The target is a Mor transcription activator domain-containing protein from Gammaproteobacteria, possibly a single domain of the full protein.

Target sequence: MTLVEEIAQEAGLEVMMLVCQIWGGQTLYIPDNPKPDHPIAQDIGYENLLHLVALYGGQTIHPPSLERPHLAQRAKARFLKQTGLSERRIAWVLGVSVNRIKYMLNGNKANAQWHERQEMEQELGA

The binder is a nanobody of 114 residues, numbered sequentially along the chain, as is the target.

Starting nanobody: DVQLQESGGGLVQAGGSLRLSCAASGSVDSLKAMGWWRQAPGKEREFVARIKNNGEIKLADSVKGRFTISIDSAENTLALQMNRLKPEDTAVYYCFAVRGRLYWGQGTQVTVSS

A model of the two together, with the target as the first chain:
Amino acid sequence: MTLVEEIAQEAGLEVMMLVCQIWGGQTLYIPDNPKPDHPIAQDIGYENLLHLVALYGGQTIHPPSLERPHLAQRAKARFLKQTGLSERRIAWVLGVSVNRIKYMLNGNKANAQWHERQEMEQELGA
Amino acid sequence: DVQLQESGGGLVQAGGSLRLSCAASGSVDSLKAMGWWRQAPGKEREFVARIKNNGEIKLADSVKGRFTISIDSAENTLALQMNRLKPEDTAVYYCFAVRGRLYWGQGTQVTVSS
């Protein structure tokens, strides 16, 4: 099982996309007892970091680069929304229009979420 | 979903020992990882120990040489043997497990008196 497949399976597709978006092609040390202000927690959230600690605490991992970076951008937009940023601020941070952010954050449609999950799963198989 | 139930907490004098257990719904062999975190009053949660389904063990530095983590497949439980307990070990101990998501138990109180 590859690193991406394991993270996606055990921590979720959004966690896998965030990790690969931010640290793809790099080495990443996962601390074994991080505090909530740890830099990784600032980038992906403390609960997501605790998930990585449960799997890889005290180890270095090597996330790959994604072939479909727009999927990672959606994961990043959703994370930033959860931290309380406005859609306008998220659009500025990600370098896209506010309308695109509204489009990315439309998680209310079950079919859209299912199709997005299928695209993320294809990324695992690429 | 995985349900976790801790047991074995209690009051013990410094230098003493306790054994915590965590029962899981379903087979512990189906879990990617199990372990323990703790939280003392007014403090952040602190990692204690983890065991993976491949046998890999990680212990926090503060408990190395004093605590042992193990899986009892016959009883379908995770155990934490805590020796040479110190007042600083006083906390609520939470069992956790990973299988597609991170699951938490309700916690068991450990109190170490001086």

The site on the target includes acidic E6 and E10, a helical stretch carrying E47, L50, H51, V53, A54 and L55, the adjoining G57, G58 and Q59, and loop residues D32, N33 and P36. The nanobody meets it with all three CDRs and part of its framework. All structures and binding outcomes here come from computational prediction, and none is an experimental measurement.

Each design makes substitutions in the template, the best nanobody so far, and is compared with it.

## Design 1

K58→H + V98→I + R101→L leaves predicted affinity about the same. In CDR2, H58 trades a salt bridge with target D32 for hydrogen bonds to D32 and the G57 backbone. In CDR3, I98 fits more closely against target E10, A54 and L55, while position 101 loses its backbone hydrogen bond to E10. Gains and losses may cancel, and the starting nanobody remains the template.

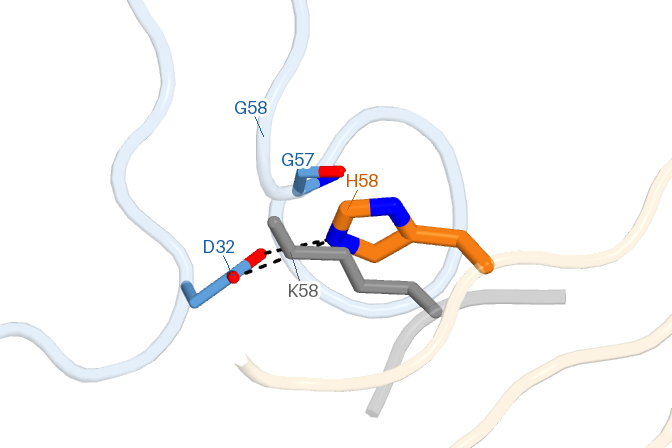
K58→H beside target D32, G57 and G58, with the old side chain gray, the new one orange and target residues blue. Each close-up shows one of several predicted models, with close polar atoms joined by dashes; the discussion ignores those that don't recur across predictions.

## Design 2

K52→G + F96→L + L102→F is expected to hurt, and is not kept. In the template, CDR2's K52 hydrogen-bonds to the target L55 backbone, while CDR3's F96 rests on target A54 and L102 on L50 and H51. The variant has no reliable placement, so its contacts are unknown. Glycine cannot supply the lysine's bond, which may contribute.

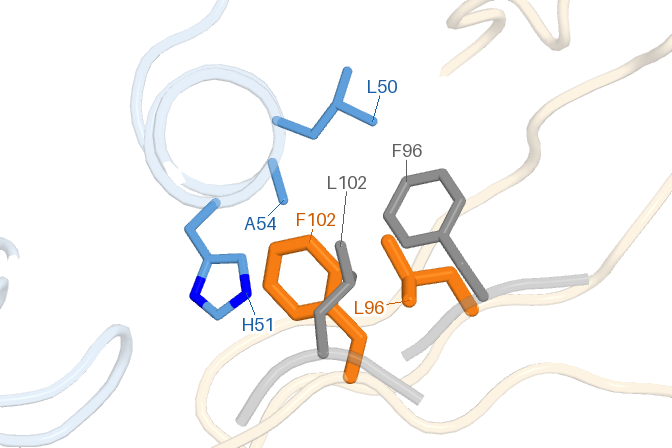
L102→F and F96→L near target L50, H51 and A54.

## Design 3

With L31→P + F96→T + R101→W, predicted affinity increases. Position 31 in CDR1 makes no stable target contact before or after, T96 gives up the contact with target A54, and W101 preserves the backbone bond to target E10. Elsewhere, binder R50 gains hydrogen bonds to the target backbone at V53 and G57, and binder K32 reaches target L55. Better seating of the CDRs may explain the gain, though no one substitution can be credited. This becomes the template.

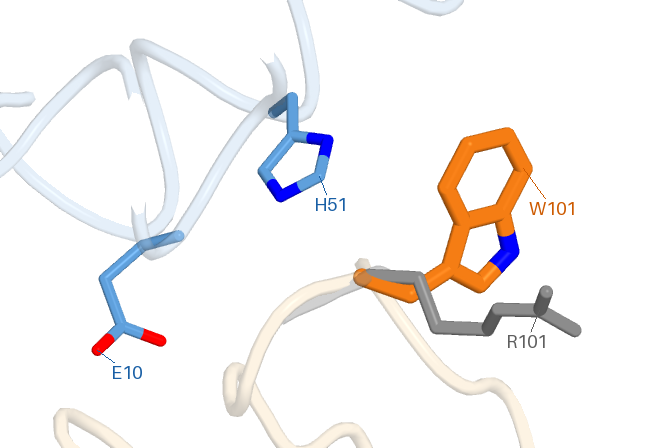
R101→W with target E10 and H51.

## Design 4

K58→R alone is expected to help. Arginine keeps the salt bridge to target D32 and adds close contact with D32 and G58, while framework F47 also settles against target D32. The broad, flat guanidinium group probably covers this patch better than lysine's small amine, with the same charge. R58 is carried forward.

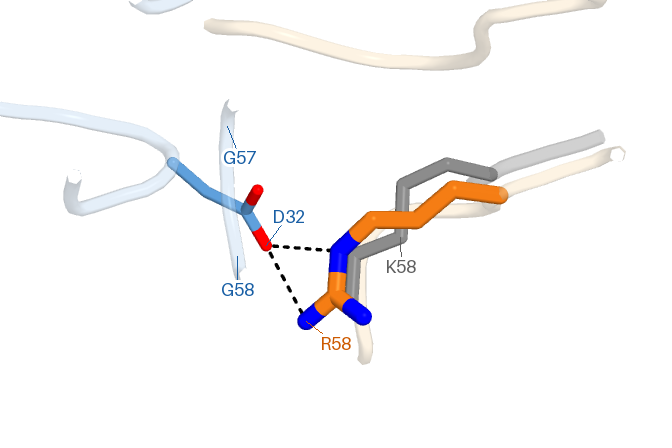
K58→R next to target D32, G57 and G58.

## Design 5

R58→T + G100→L + L102→A sharply decreases predicted affinity, and the variant cannot be placed with confidence. Threonine cannot form a salt bridge with target D32, and alanine offers much less surface to target L50, H51 and A54. Leucine may also crowd position 100, where glycine's backbone bonds to target E10. The template stays.

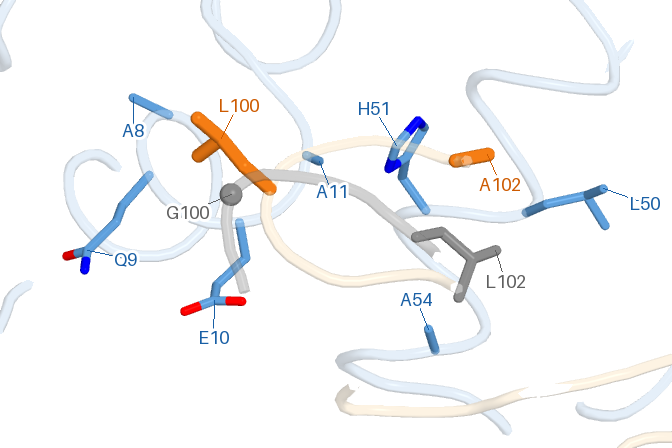
G100→L and L102→A among target A8, Q9, E10, A11, L50, H51 and A54.

## Design 6

V98→I, this time alone, is expected to hurt. Valine touches target L55, and the larger isoleucine also reaches E10, H51 and A54, but neighboring binder R99 loses its salt bridge to target E10. That bridge seems worth more than the added packing. The same substitution was part of neutral design 1, where other changes may have masked its effect. V98 is retained.

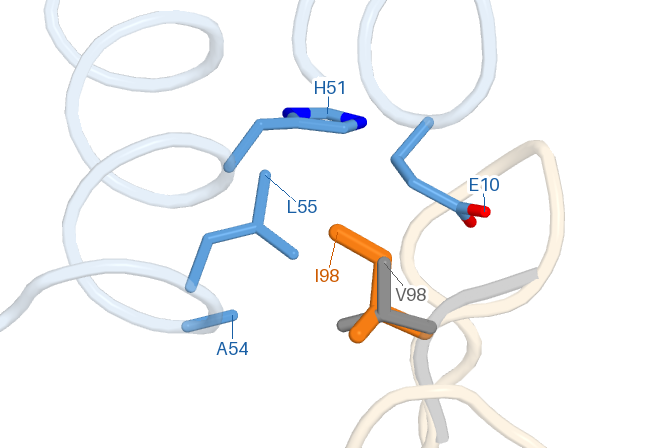
V98→I facing target E10, H51, A54 and L55.

## Design 7

For R58→L + R99→G + L102→Y, predicted affinity falls steeply. No dependable complex emerges, and the template stands. The substitutions remove the arginines that pair with target D32 and E10, and put a larger aromatic ring where leucine meets the target helix. Any of these could account for the loss.

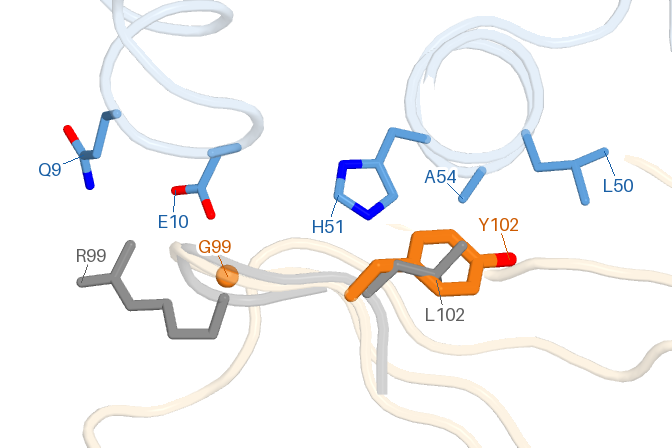
L102→Y and R99→G laid onto the template's pose, with target Q9, E10, L50, H51 and A54.

## Design 8

R99→Q + G100→S + L102→G is expected to hurt greatly and is dropped. Its binding position is uncertain. Glutamine lacks the charge that pairs with target E10, serine restricts a glycine backbone that bonds to the same residue, and G102 has no side chain for the target helix. Binder R58 is intact, so it apparently cannot make up for these CDR3 changes.

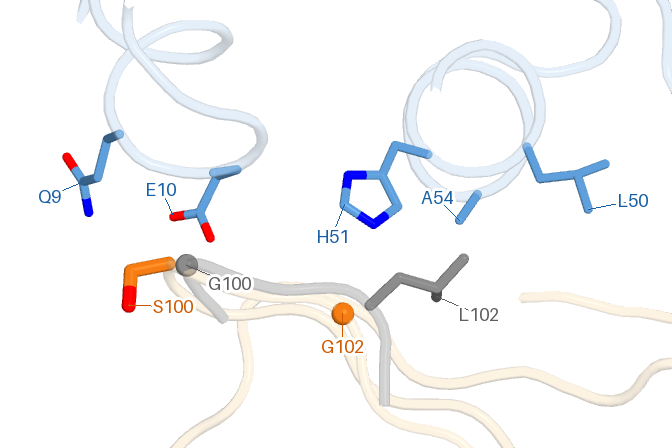
G100→S and L102→G superimposed on the template's pose, near target Q9, E10, L50, H51 and A54.

## Design 9

R58→L + V98→L + L102→I brings a large decrease in predicted affinity, with no trustworthy pose. The CDR3 substitutions stay hydrophobic but change the shapes presented to the target helix, while L58 leaves target D32 without its charged partner. Shape and charge effects cannot be separated here. The template is unchanged.

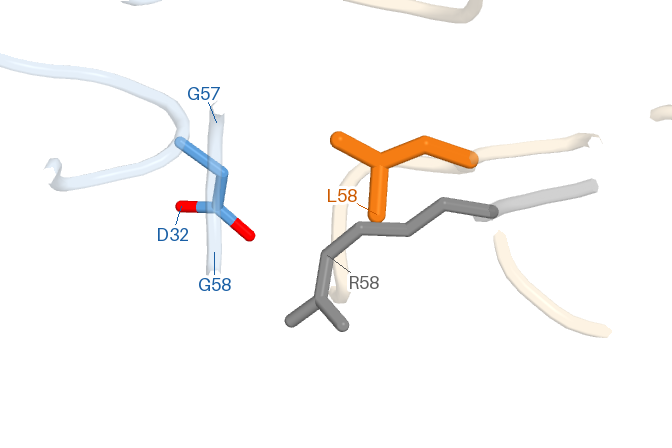
R58→L by target D32, G57 and G58.

## Design 10

R50→T + K52→R + L102→I is expected to hurt badly and is set aside. In the template, binder R50 and K52 hydrogen-bond to the target backbone at V53, G57 and L55. Threonine is probably too short to stand in for R50, and R52 and I102 alter the fit further. The prediction settles on no clear arrangement that could show which matters most.

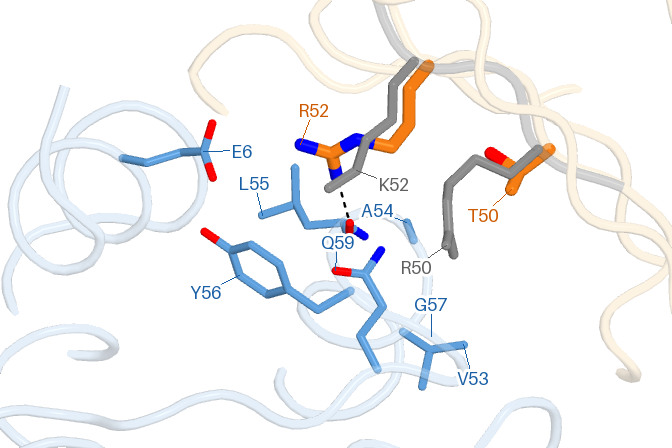
K52→R and R50→T with target E6, V53, A54, L55, Y56, G57 and Q59.

## Design 11

After E56→D + R58→K + R99→N, predicted affinity is much lower. D56 loses a marginal contact with target Q59, K58 keeps the salt bridge to target D32 without arginine's packing, and N99 only grazes target E10. Binder R50 also shifts its bonding from the target's V53 and G57 backbone to L55. Both the CDR2 and CDR3 contacts seem to suffer, and nothing is kept.

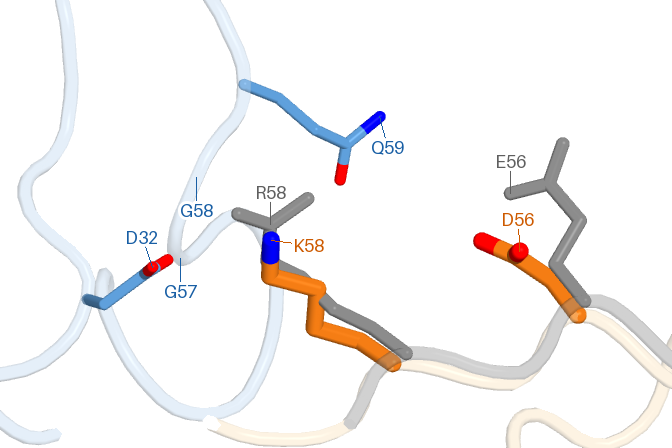
R58→K and E56→D near target D32, G57, G58 and Q59.

## Design 12

R50→S + R58→P + R99→Q is expected to hurt considerably, and the nanobody finds no well-defined position. The replaced arginines served the target's V53 and G57 backbone, D32 and E10, respectively. Their shorter, neutral replacements probably cannot take over, and proline may distort the local backbone. The template carries on.

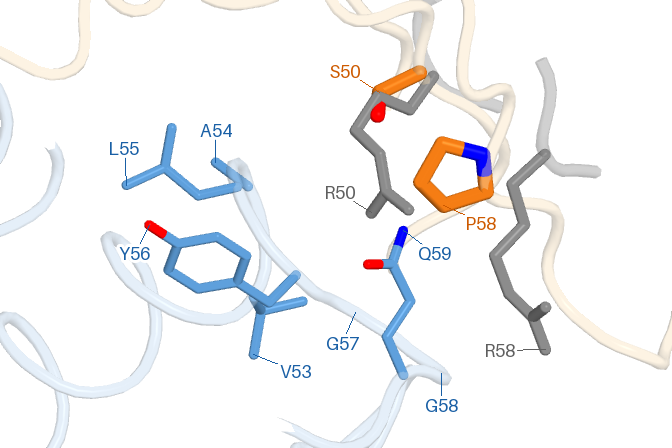
R50→S and R58→P alongside the target stretch from V53 to Q59.

## Design 13

With R50→N + K52→T + W101→T, predicted affinity drops heavily and the pose is unresolved. Asparagine and threonine can donate hydrogen bonds, but may not reach the target backbone at V53, L55 and G57 as the long basic residues do. The tryptophan ring that lay against target H51 is gone too. The design is discarded.

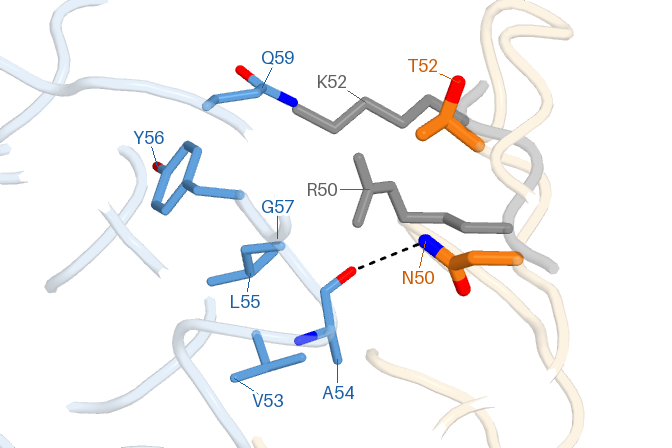
R50→N and K52→T opposite target V53, A54, L55, Y56, G57 and Q59.

## Design 14

K32→T + A33→V + W101→G increases predicted affinity. In CDR1, T32 gives up a salt bridge to target E6 and contact with L55, but forms a hydrogen bond to E10. V33 only brushes target A54 and L55. G101 loses contact with target H51 yet keeps the backbone bond to E10, which binder V98 now touches as well. The smaller residues may let the loops close around target E10, though their separate effects are unknown. This is the new template.

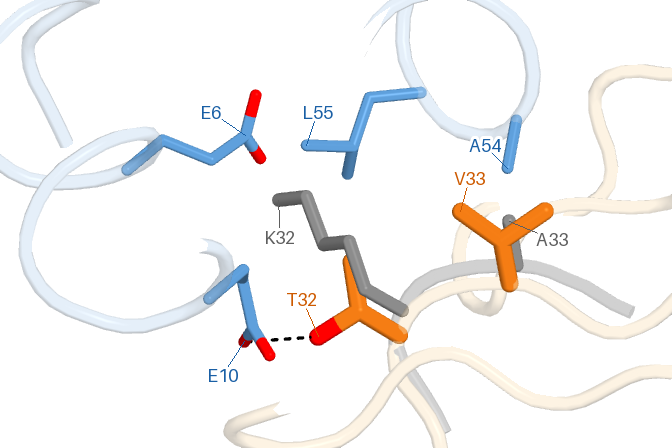
K32→T and A33→V with target E6, E10, A54 and L55.

## Design 15

R58→K + T96→Y + R99→K is expected to hurt substantially. K58 retains the salt bridge to target D32 but loses the template's hydrogen bond to the G57 backbone, and K99 hardly reaches target E10. Y96 gains contact with target A54 as framework W37 loses it. Both positive charges survive, which suggests that arginine's reach and geometry matter too. The template holds.

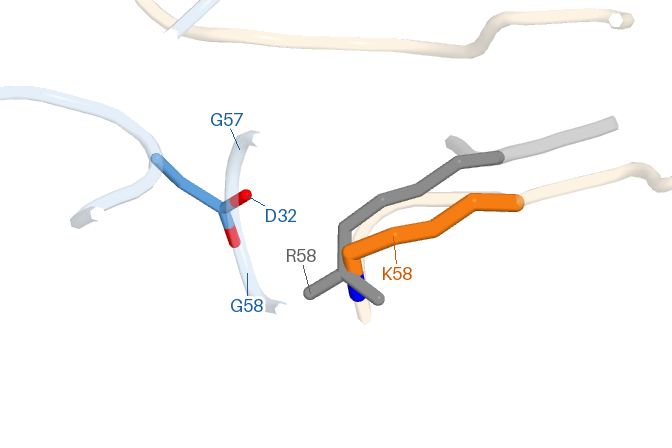
R58→K against target D32, G57 and G58.

## Design 16

Predicted affinity decreases greatly with R50→L + R58→K + R99→K, and no convincing pose remains. The lysine substitutions of design 15 are now joined by a leucine whose side chain cannot hydrogen-bond to the target backbone at V53 or G57. This plausibly weakens the modelled interface further. None is adopted.

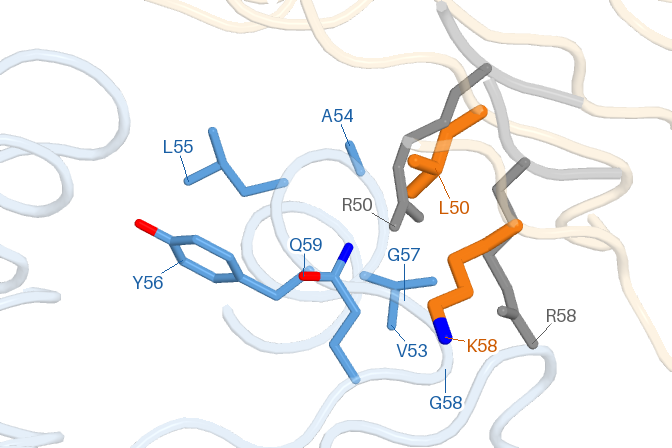
R50→L and R58→K beside the target segment from V53 to Q59.

## Design 17

T32→L + R99→S + L102→V is expected to hurt severely, so the template remains. The variant's placement is too uncertain to read contacts from. Target E10 is denied both the threonine hydroxyl and the arginine charge, a likely cost for a carboxylate at an interface. Valine also offers less reach toward target H51.

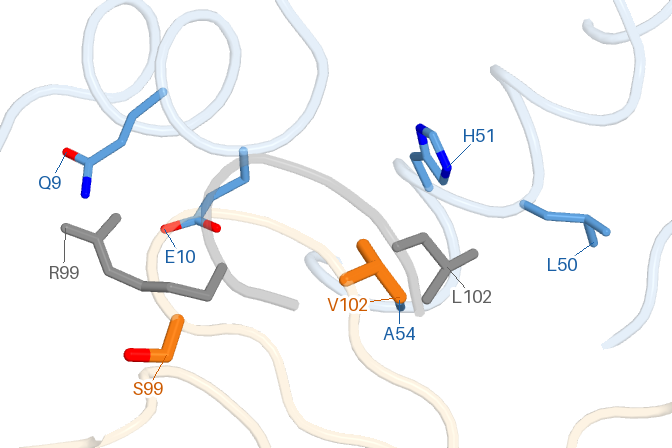
L102→V and R99→S near target Q9, E10, L50, H51 and A54.

## Design 18

V33→L + R99→Q + G101→Y lowers predicted affinity by a wide margin. L33 makes fuller contact with target L55 and Y101 keeps the backbone bond to E10, but Q99 forms no salt bridge. In CDR2, R50 and K52 lose their bonds to the target backbone at G57 and L55. The added bulk may displace that loop, compounding the lost charge. The substitutions are not kept.

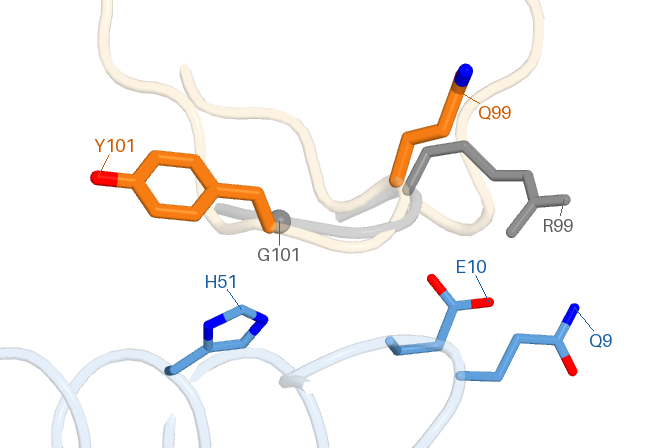
G101→Y and R99→Q with target Q9, E10 and H51.

## Design 19

V33→G + K52→L + R99→L is expected to hurt. G33 loses its light touch on the target helix, L52 cannot hydrogen-bond to the target L55 backbone, and L99 only skims target E10. The leucines seem to offer little packing in return for the lost polar bonds. The contacts do not explain why this decrease is smaller than in other designs replacing R99. The template stays.

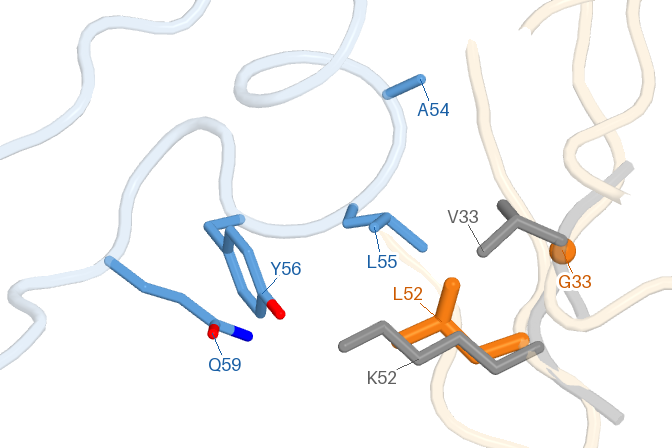
K52→L and V33→G near target A54, L55, Y56 and Q59.

## What the target wants

Design 14 is the best overall, differing from the start by L31→P + K32→T + A33→V + K58→R + F96→T + R101→G. Its predicted affinity is far higher than the starting nanobody's, and its modelled interface is moderately confident.

Final nanobody: DVQLQESGGGLVQAGGSLRLSCAASGSVDSPTVMGWWRQAPGKEREFVARIKNNGEIRLADSVKGRFTISIDSAENTLALQMNRLKPEDTAVYYCTAVRGGLYWGQGTQVTVSS

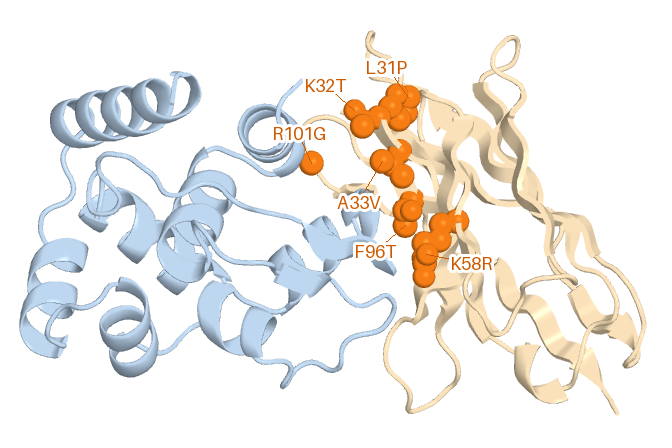
The final complex, with the target pale blue, the binder pale orange and side chains that differ from the start as orange spheres.

The predictions favor surrounding target E10 with polar partners: a salt bridge from binder R99, a hydrogen bond from T32, and backbone bonds from G100 and G101. Position 101 can make its bond with very different side chains. At binder position 58 they favor arginine, which pairs with target D32 and improves on lysine as a single substitution. Long hydrogen-bond donors, binder R50 and K52, suit the target backbone at V53, L55 and G57.

Along the target helix, the predictions favor modest hydrophobic side chains, with binder V98 against L55 and L102 against H51. The framework, never varied, supplies the rest: W37 lies on target L50, V53 and A54, R45 pairs with target E47, and E44, E46 and F47 meet the target loop at D32, N33 and P36.

The changes to avoid are enlarging binder V98 and replacing R50, K52, R99, G100 or L102. Every design that replaces one of those last five is expected to hurt, although always alongside other substitutions, so their individual importance is inferred. Overall, the predictions favor keeping the salt bridges and backbone hydrogen bonds over adding hydrophobic contact at their expense.